# Fitting a minibinder to a PTS EIIB domain

The surface this binder covers is a mostly helical stretch of a PTS EIIB type-4 domain-containing protein from a Myxococcales bacterium. A leucine, two methionines and an alanine give the patch an oily character, with polar side chains and loops around them.

The target sequence: MSIFYRIDNRLVHGQIISTWMPHLRIRHFVIANDAVPENSLRMTMFRMAIPTEHDFTALSIKNAAPFLNAHRNSTESMLVLLESISDAEALFDAGHPFPSLNIGNIHHASGKDQITNAVFLNHNEQTKLRSLLDRGVSINIQTLPNETPTDLRRVLGVQ

The starting minibinder, 86 residues long: QIPIYEFDVKTLEEEEGFKDLAKALAEAMGISEEEAKRIIKSHLEKAREKEEGKVSRWRGAVVKDDGKLYLALFSARGNTYAYQLN

Predicted starting complex, target first:
Amino acid sequence: MSIFYRIDNRLVHGQIISTWMPHLRIRHFVIANDAVPENSLRMTMFRMAIPTEHDFTALSIKNAAPFLNAHRNSTESMLVLLESISDAEALFDAGHPFPSLNIGNIHHASGKDQITNAVFLNHNEQTKLRSLLDRGVSINIQTLPNETPTDLRRVLGVQ
Amino acid sequence: QIPIYEFDVKTLEEEEGFKDLAKALAEAMGISEEEAKRIIKSHLEKAREKEEGKVSRWRGAVVKDDGKLYLALFSARGNTYAYQLN
């Protein structure tokens, strides 16, 4: 049915399960990340967080692209979790363009500007997001489903 | 693939999930099930303190990763804890 894309530095966690999963009627969680598939501890912890009746797939970015392309006509909703803006750009560039992207949480680090309460971006990250906007991606900032989404174009002053 | 066990701390000693987790840990470490139960309880108490003792239902697994052995615990509130054992 629909594939939803979210940037969240924690990938899958209890808040996503308690709010976004029922809100979007997610049946299948996909982590597109080069490190997670090779880390048995992280895989087990994500599997434990996700209810047993829901599907979970973790793939490298390069393998996620063809997987998601093969599932674009699925009747069940998917939530694709990306750890960073760089990973979102890499998925797009690996041959899986996506029409929209939610930014849930990007934590503070040295050299970042505060964009919202939950999102901190350095100059390089802002450049990557502008590139995705220029490619036609609709990007919002929204941590929880009951929040009013913030259109990234407005925040970055882009038409 | 890795077995995940569920249990309630209110009836911990009677929970089949706890007994099975203890068996899995005992096998992985080459120790008795009673010693495995003590290790699990010790780490579970640490995790429960971070939850202020407010969560009774938990999940657990024994995970080997890159030669290291972990006890992984997941609270019903959605928090995860990993304790390296070796």

Every structure and binding outcome here was predicted by computer, not measured. Each design added one mutation to the incumbent, the best design so far, and that mutation was carried forward only if the prediction improved. Mutations always refer to the binder.

## Design 1: Val63Tyr

Val63, on the binder's second strand, rested against the target's Ser40, Leu41 and Thr44. In silico, Val63Tyr lowered affinity for the target, and valine stayed.

The variant could not be placed reliably on the target, so its contacts are unknown. A space that suited a compact valine may have been too tight for an aromatic ring.

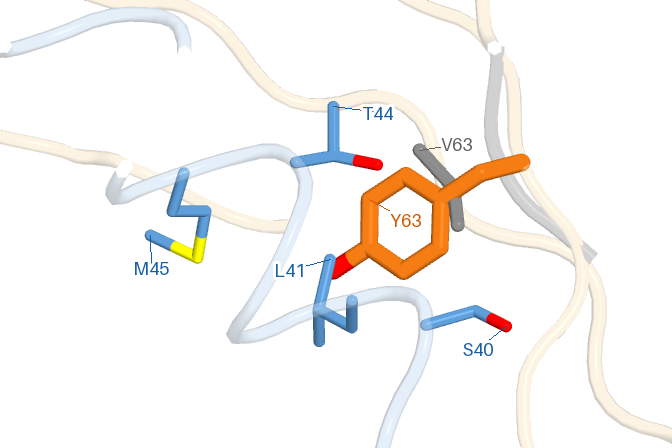
Val63Tyr laid onto the earlier design's pose, with the old side chain in gray, the new one in orange and target residues Ser40, Leu41, Thr44 and Met45 in blue. Throughout, dashed lines are the polar contacts of just the one model drawn; the text goes by what most predictions agree on, which may be fewer bonds.

## Design 2: Thr80Ile

Thr80, on the fourth strand, lay against the target's Met45. The computed verdict on Thr80Ile was a loss, and the starting design remained the incumbent.

No trustworthy model of the complex emerged. Isoleucine looks like a natural partner for methionine, but its extra bulk, or the loss of threonine's hydroxyl, may have outweighed the added hydrophobicity.

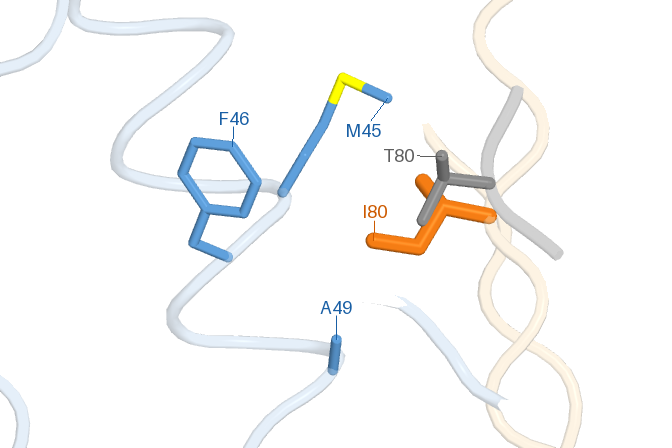
Thr80Ile with the target's Met45, Phe46 and Ala49.

## Design 3: Tyr70Gln

Tyr70, on the third strand, leaned on the target's Leu41. The Tyr70Gln variant was predicted to bind less strongly than the incumbent and was dropped.

Its position on the target was uncertain. A flexible, polar glutamine would probably cover an exposed leucine less well than the broad face of a tyrosine ring.

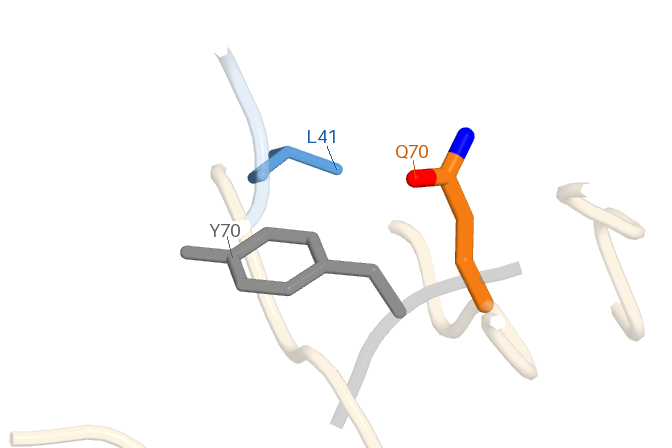
Tyr70Gln beside the target's Leu41.

## Design 4: Arg59Lys

Arg59, on the second strand, donated a hydrogen bond to the backbone of the target's Met48. With Arg59Lys introduced, the forecast for binding was a large improvement, and this design became the incumbent.

Lysine kept the hydrogen bond and also settled against Met48. Both residues are positively charged, so shape probably mattered: lysine's smaller tip may reach the backbone carbonyl while letting its carbon chain lie along the methionine.

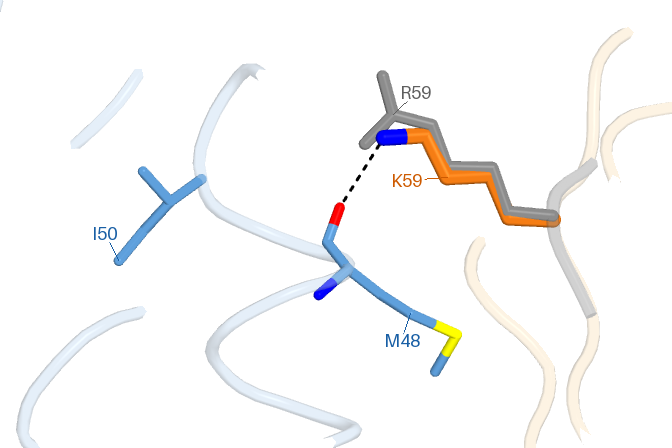
Arg59Lys with the target's Met48 and Ile50.

## Design 5: Asp65Glu

Asp65, also on the second strand, touched the target's Ser40 and hydrogen-bonded to its backbone. In the calculation, Asp65Glu raised affinity, so it joined Lys59 in the incumbent.

Glutamate preserved the bond to the Ser40 backbone, while its packing shifted to the target's Asn39. The extra methylene probably let the same acidic group reach its partner at a more comfortable angle.

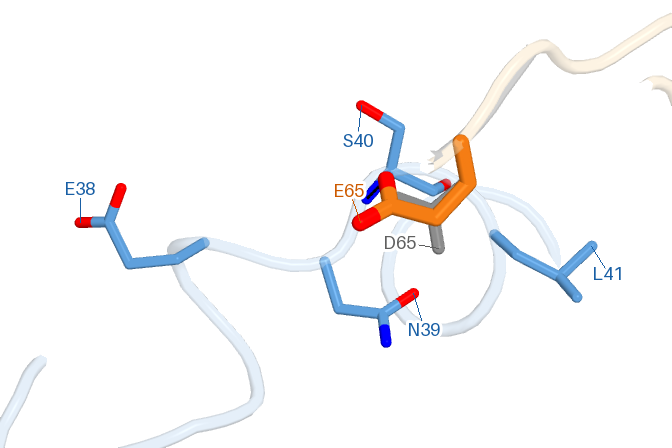
Asp65Glu with the target's Glu38, Asn39, Ser40 and Leu41.

## Design 6: Gln1Gly

Gln1, in the loop at the binder's N-terminus, lay against the target's Arg47 in the incumbent. Gln1Gly came out as a predicted loss and was not kept.

Glycine made no lasting contact with the target. Removing the side chain took away a partner for Arg47 and may also have loosened the end of the chain.

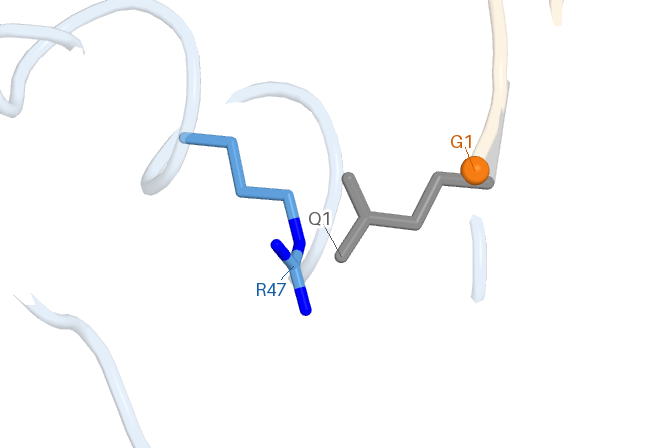
Gln1Gly beside the target's Arg47.

## Design 7: Ala61Val

Ala61, on the second strand between Lys59 and Val63, only grazed the target's Thr44. The Ala61Val variant was expected to bind far less strongly than the incumbent, so alanine stayed.

There was no dependable binding arrangement to inspect. Valine's two additional methyl groups may have held the strand away from the target helix, since a light contact does not always mean there is room to spare.

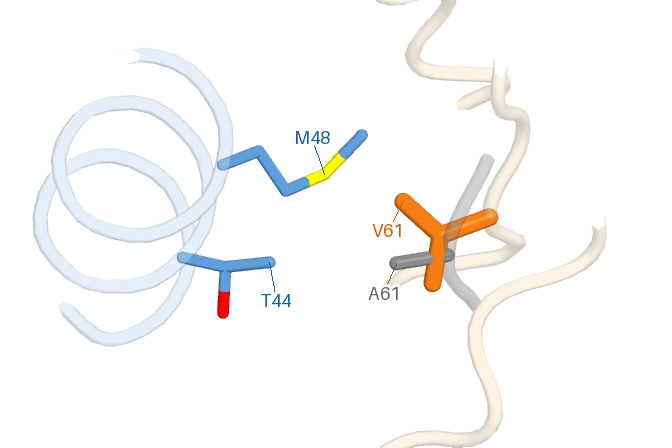
Ala61Val with the target's Thr44 and Met48.

## Design 8: Phe74Glu

Phe74, on the third strand, covered the target's Met48 and Ala49. When Phe74Glu was introduced, modelled binding was impaired, and the incumbent stood.

Glutamate still touched Met48 but not Ala49, and a backbone-to-backbone hydrogen bond between the binder's Gly78 and the target's Gly14 disappeared. The likely cost was putting a negative charge against a nonpolar patch, where it would give up water and get little in return.

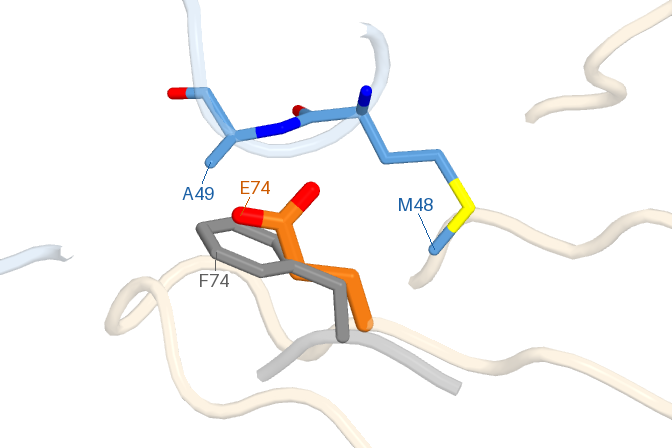
Phe74Glu with the target's Met48 and Ala49.

## Design 9: Ile4His

Ile4, in the N-terminal loop, nestled among the target's Thr44, Arg47 and Met48. In silico, Ile4His reduced affinity, and isoleucine was retained.

Histidine held on to Met48 alone. Its flat, polar ring seems less able than a branched hydrocarbon to fill the space between those three side chains.

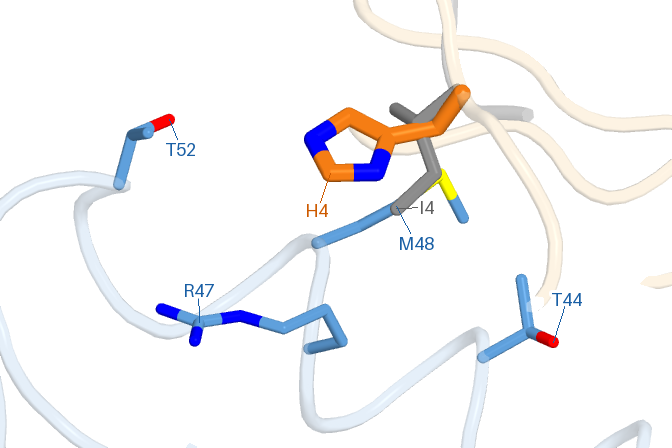
Ile4His with the target's Thr44, Arg47, Met48 and Thr52.

## Design 10: Ala72Tyr

Ala72, on the third strand, lightly brushed the target's Leu41, Met45 and Met48. The computed verdict on Ala72Tyr was a heavy loss, leaving the incumbent unchanged.

The variant found no convincing fit on the target. This position faced the middle of the hydrophobic patch, where a residue as large as tyrosine could plausibly wedge the two surfaces apart.

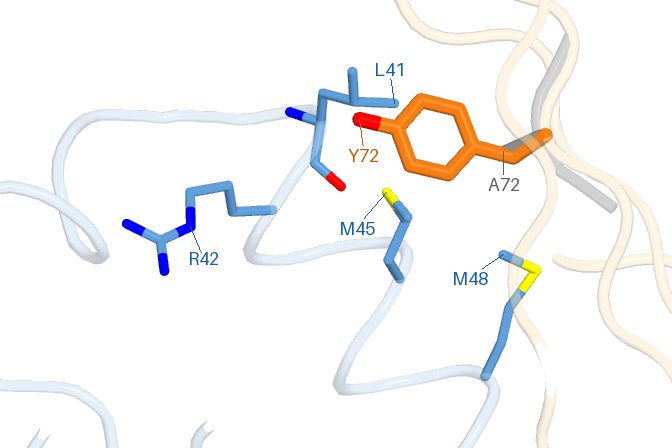
Ala72Tyr laid onto the earlier design's pose, with the target's Leu41, Arg42, Met45 and Met48.

## Design 11: Lys59Leu

Lys59 lay along the target's Met48 and hydrogen-bonded to its backbone. The Lys59Leu variant was predicted to bind much more weakly than the incumbent and was set aside.

The modelled complex was too uncertain to read contacts from. Leucine offers hydrophobic surface but, unlike lysine or arginine, has no charge or side-chain hydrogen bond donor. That suggests the polar link to the target's backbone was an important part of this position's job.

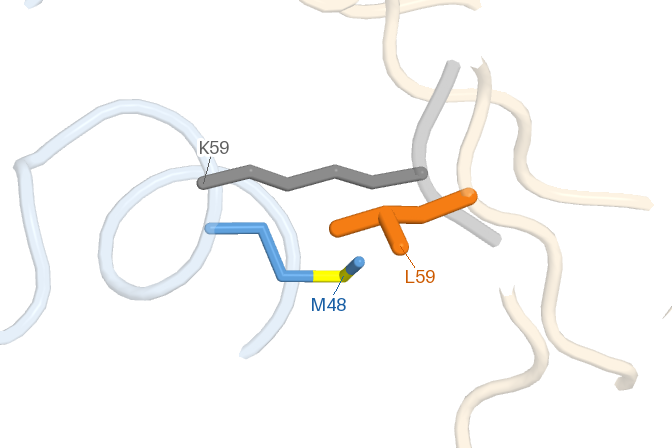
Lys59Leu beside the target's Met48.

## Design 12: Ala82Leu

Ala82, on the fourth strand, sat against the target's Leu41 and Met45. With Ala82Leu in place, the forecast for binding was severe impairment, so alanine remained.

Leucine touched only Leu41. Elsewhere, the binder's Glu6 gained a hydrogen bond to the target's Thr52 and the binder's Ala72 closed onto the target's Met48, while the backbone bond from binder Gly78 to target Gly14 was lost. Such scattered changes suggest that the larger side chain tilted the whole binder.

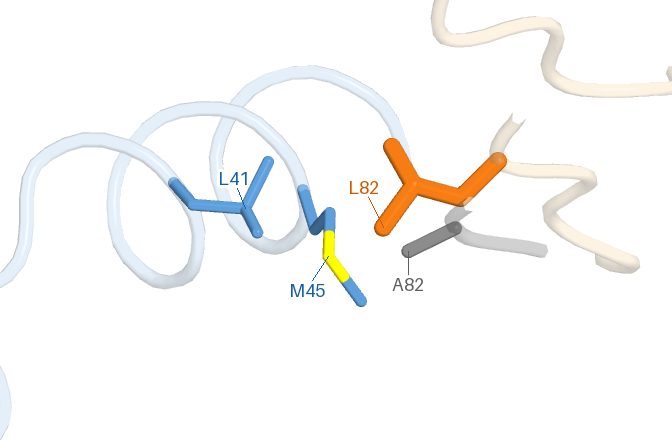
Ala82Leu with the target's Leu41 and Met45.

## Design 13: Phe74Ala

The ring of Phe74 still spanned the target's Met48 and Ala49. In the calculation, Phe74Ala raised affinity, and it entered the incumbent alongside Lys59 and Glu65.

Alanine itself touched only Met48, but other binder residues gained contacts with the target: Glu6 hydrogen-bonded to Thr52, Lys59 bonded to the backbone of Ile50, and Thr80 met Ala49. Removing the ring may have let the surfaces settle closer together. Glutamate had also removed it, but brought a charge and more bulk than alanine.

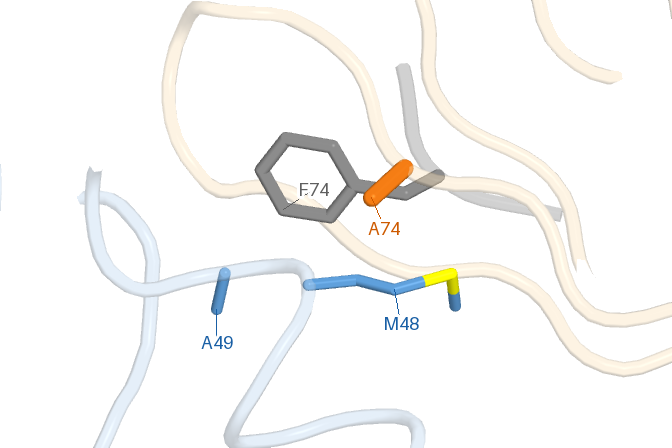
Phe74Ala with the target's Met48 and Ala49.

## Design 14: Leu73Glu

Leu73, on the third strand, made only glancing contact with the target's Met48. The predicted verdict on Leu73Glu was roughly neutral, and the incumbent kept its leucine.

Glutamate skimmed Met48 just as lightly, although a hydrogen bond from the backbone of the binder's Ile2 to the target's Arg47 was lost. Side chains alternate direction along a strand, so with positions 72 and 74 facing the target, position 73 probably pointed away.

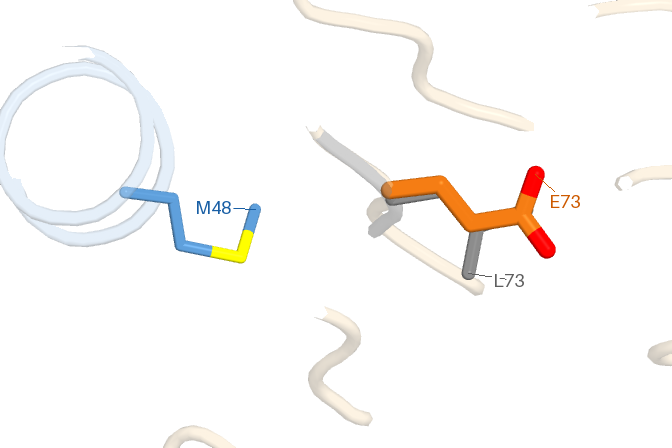
Leu73Glu beside the target's Met48.

## Design 15: Ala72Arg

Ala72 remained just within reach of the target's Leu41, Met45 and Met48. The Ala72Arg variant was computed to bind far less strongly than the incumbent and was discarded.

Arginine pressed against Met45 and Met48, and the interface rearranged. The binder's Ile2 met the target's Thr44 but lost its backbone bond to Arg47. The binder's Lys59 bonded to the target's Arg47 backbone, its Ala61 reached Met48, and its Val63 let go of Ser40 and Thr44. As with tyrosine, bulk was the likely problem, perhaps compounded here by a charge between methionines.

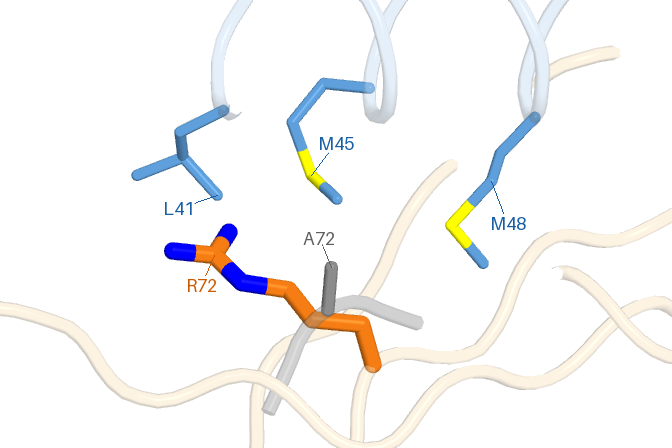
Ala72Arg with the target's Leu41, Met45 and Met48.

## The final design: Arg59Lys/Asp65Glu/Phe74Ala

The best design overall was Design 13, which carried Arg59Lys/Asp65Glu/Phe74Ala. Its predicted binding was far better than that of the start, and its interface was modelled with confidence.

The final sequence: QIPIYEFDVKTLEEEEGFKDLAKALAEAMGISEEEAKRIIKSHLEKAREKEEGKVSRWKGAVVKEDGKLYLALASARGNTYAYQLN

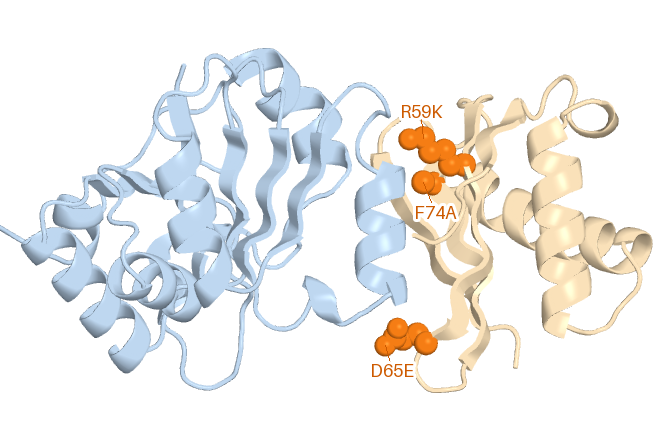
The whole final complex, with the target in pale blue, the binder in pale orange and the side chains changed by Arg59Lys/Asp65Glu/Phe74Ala as orange spheres.

## What this target wants from a binder

The predictions favor a close, low-profile fit over the target's Leu41, Met45, Met48 and Ala49. Alanine was the preferred residue among those tried at binder positions 61, 72, 74 and 82. Around them, the models favor branched hydrocarbons at Ile4 and Val63, an aromatic ring at Tyr70 and a modest side chain at Thr80.

At the edges, they favor polar groups with suitable reach. The binder's Lys59 bonded to the backbone of the target's Met48 and Ile50, and its Glu65 to the backbone of Ser40. Near the binder's N-terminus, Gln1 and the Ile2 backbone held the target's Arg47, while Glu6 reached the target's Thr52, though positions 2 and 6 were never varied.

The changes most worth avoiding are added bulk at binder positions 61, 72 and 82 and a purely hydrophobic replacement for Lys59, which brought the largest predicted losses. The predictions also argue against a large ring at 63, an acid at 74 and stripping the side chain from position 1.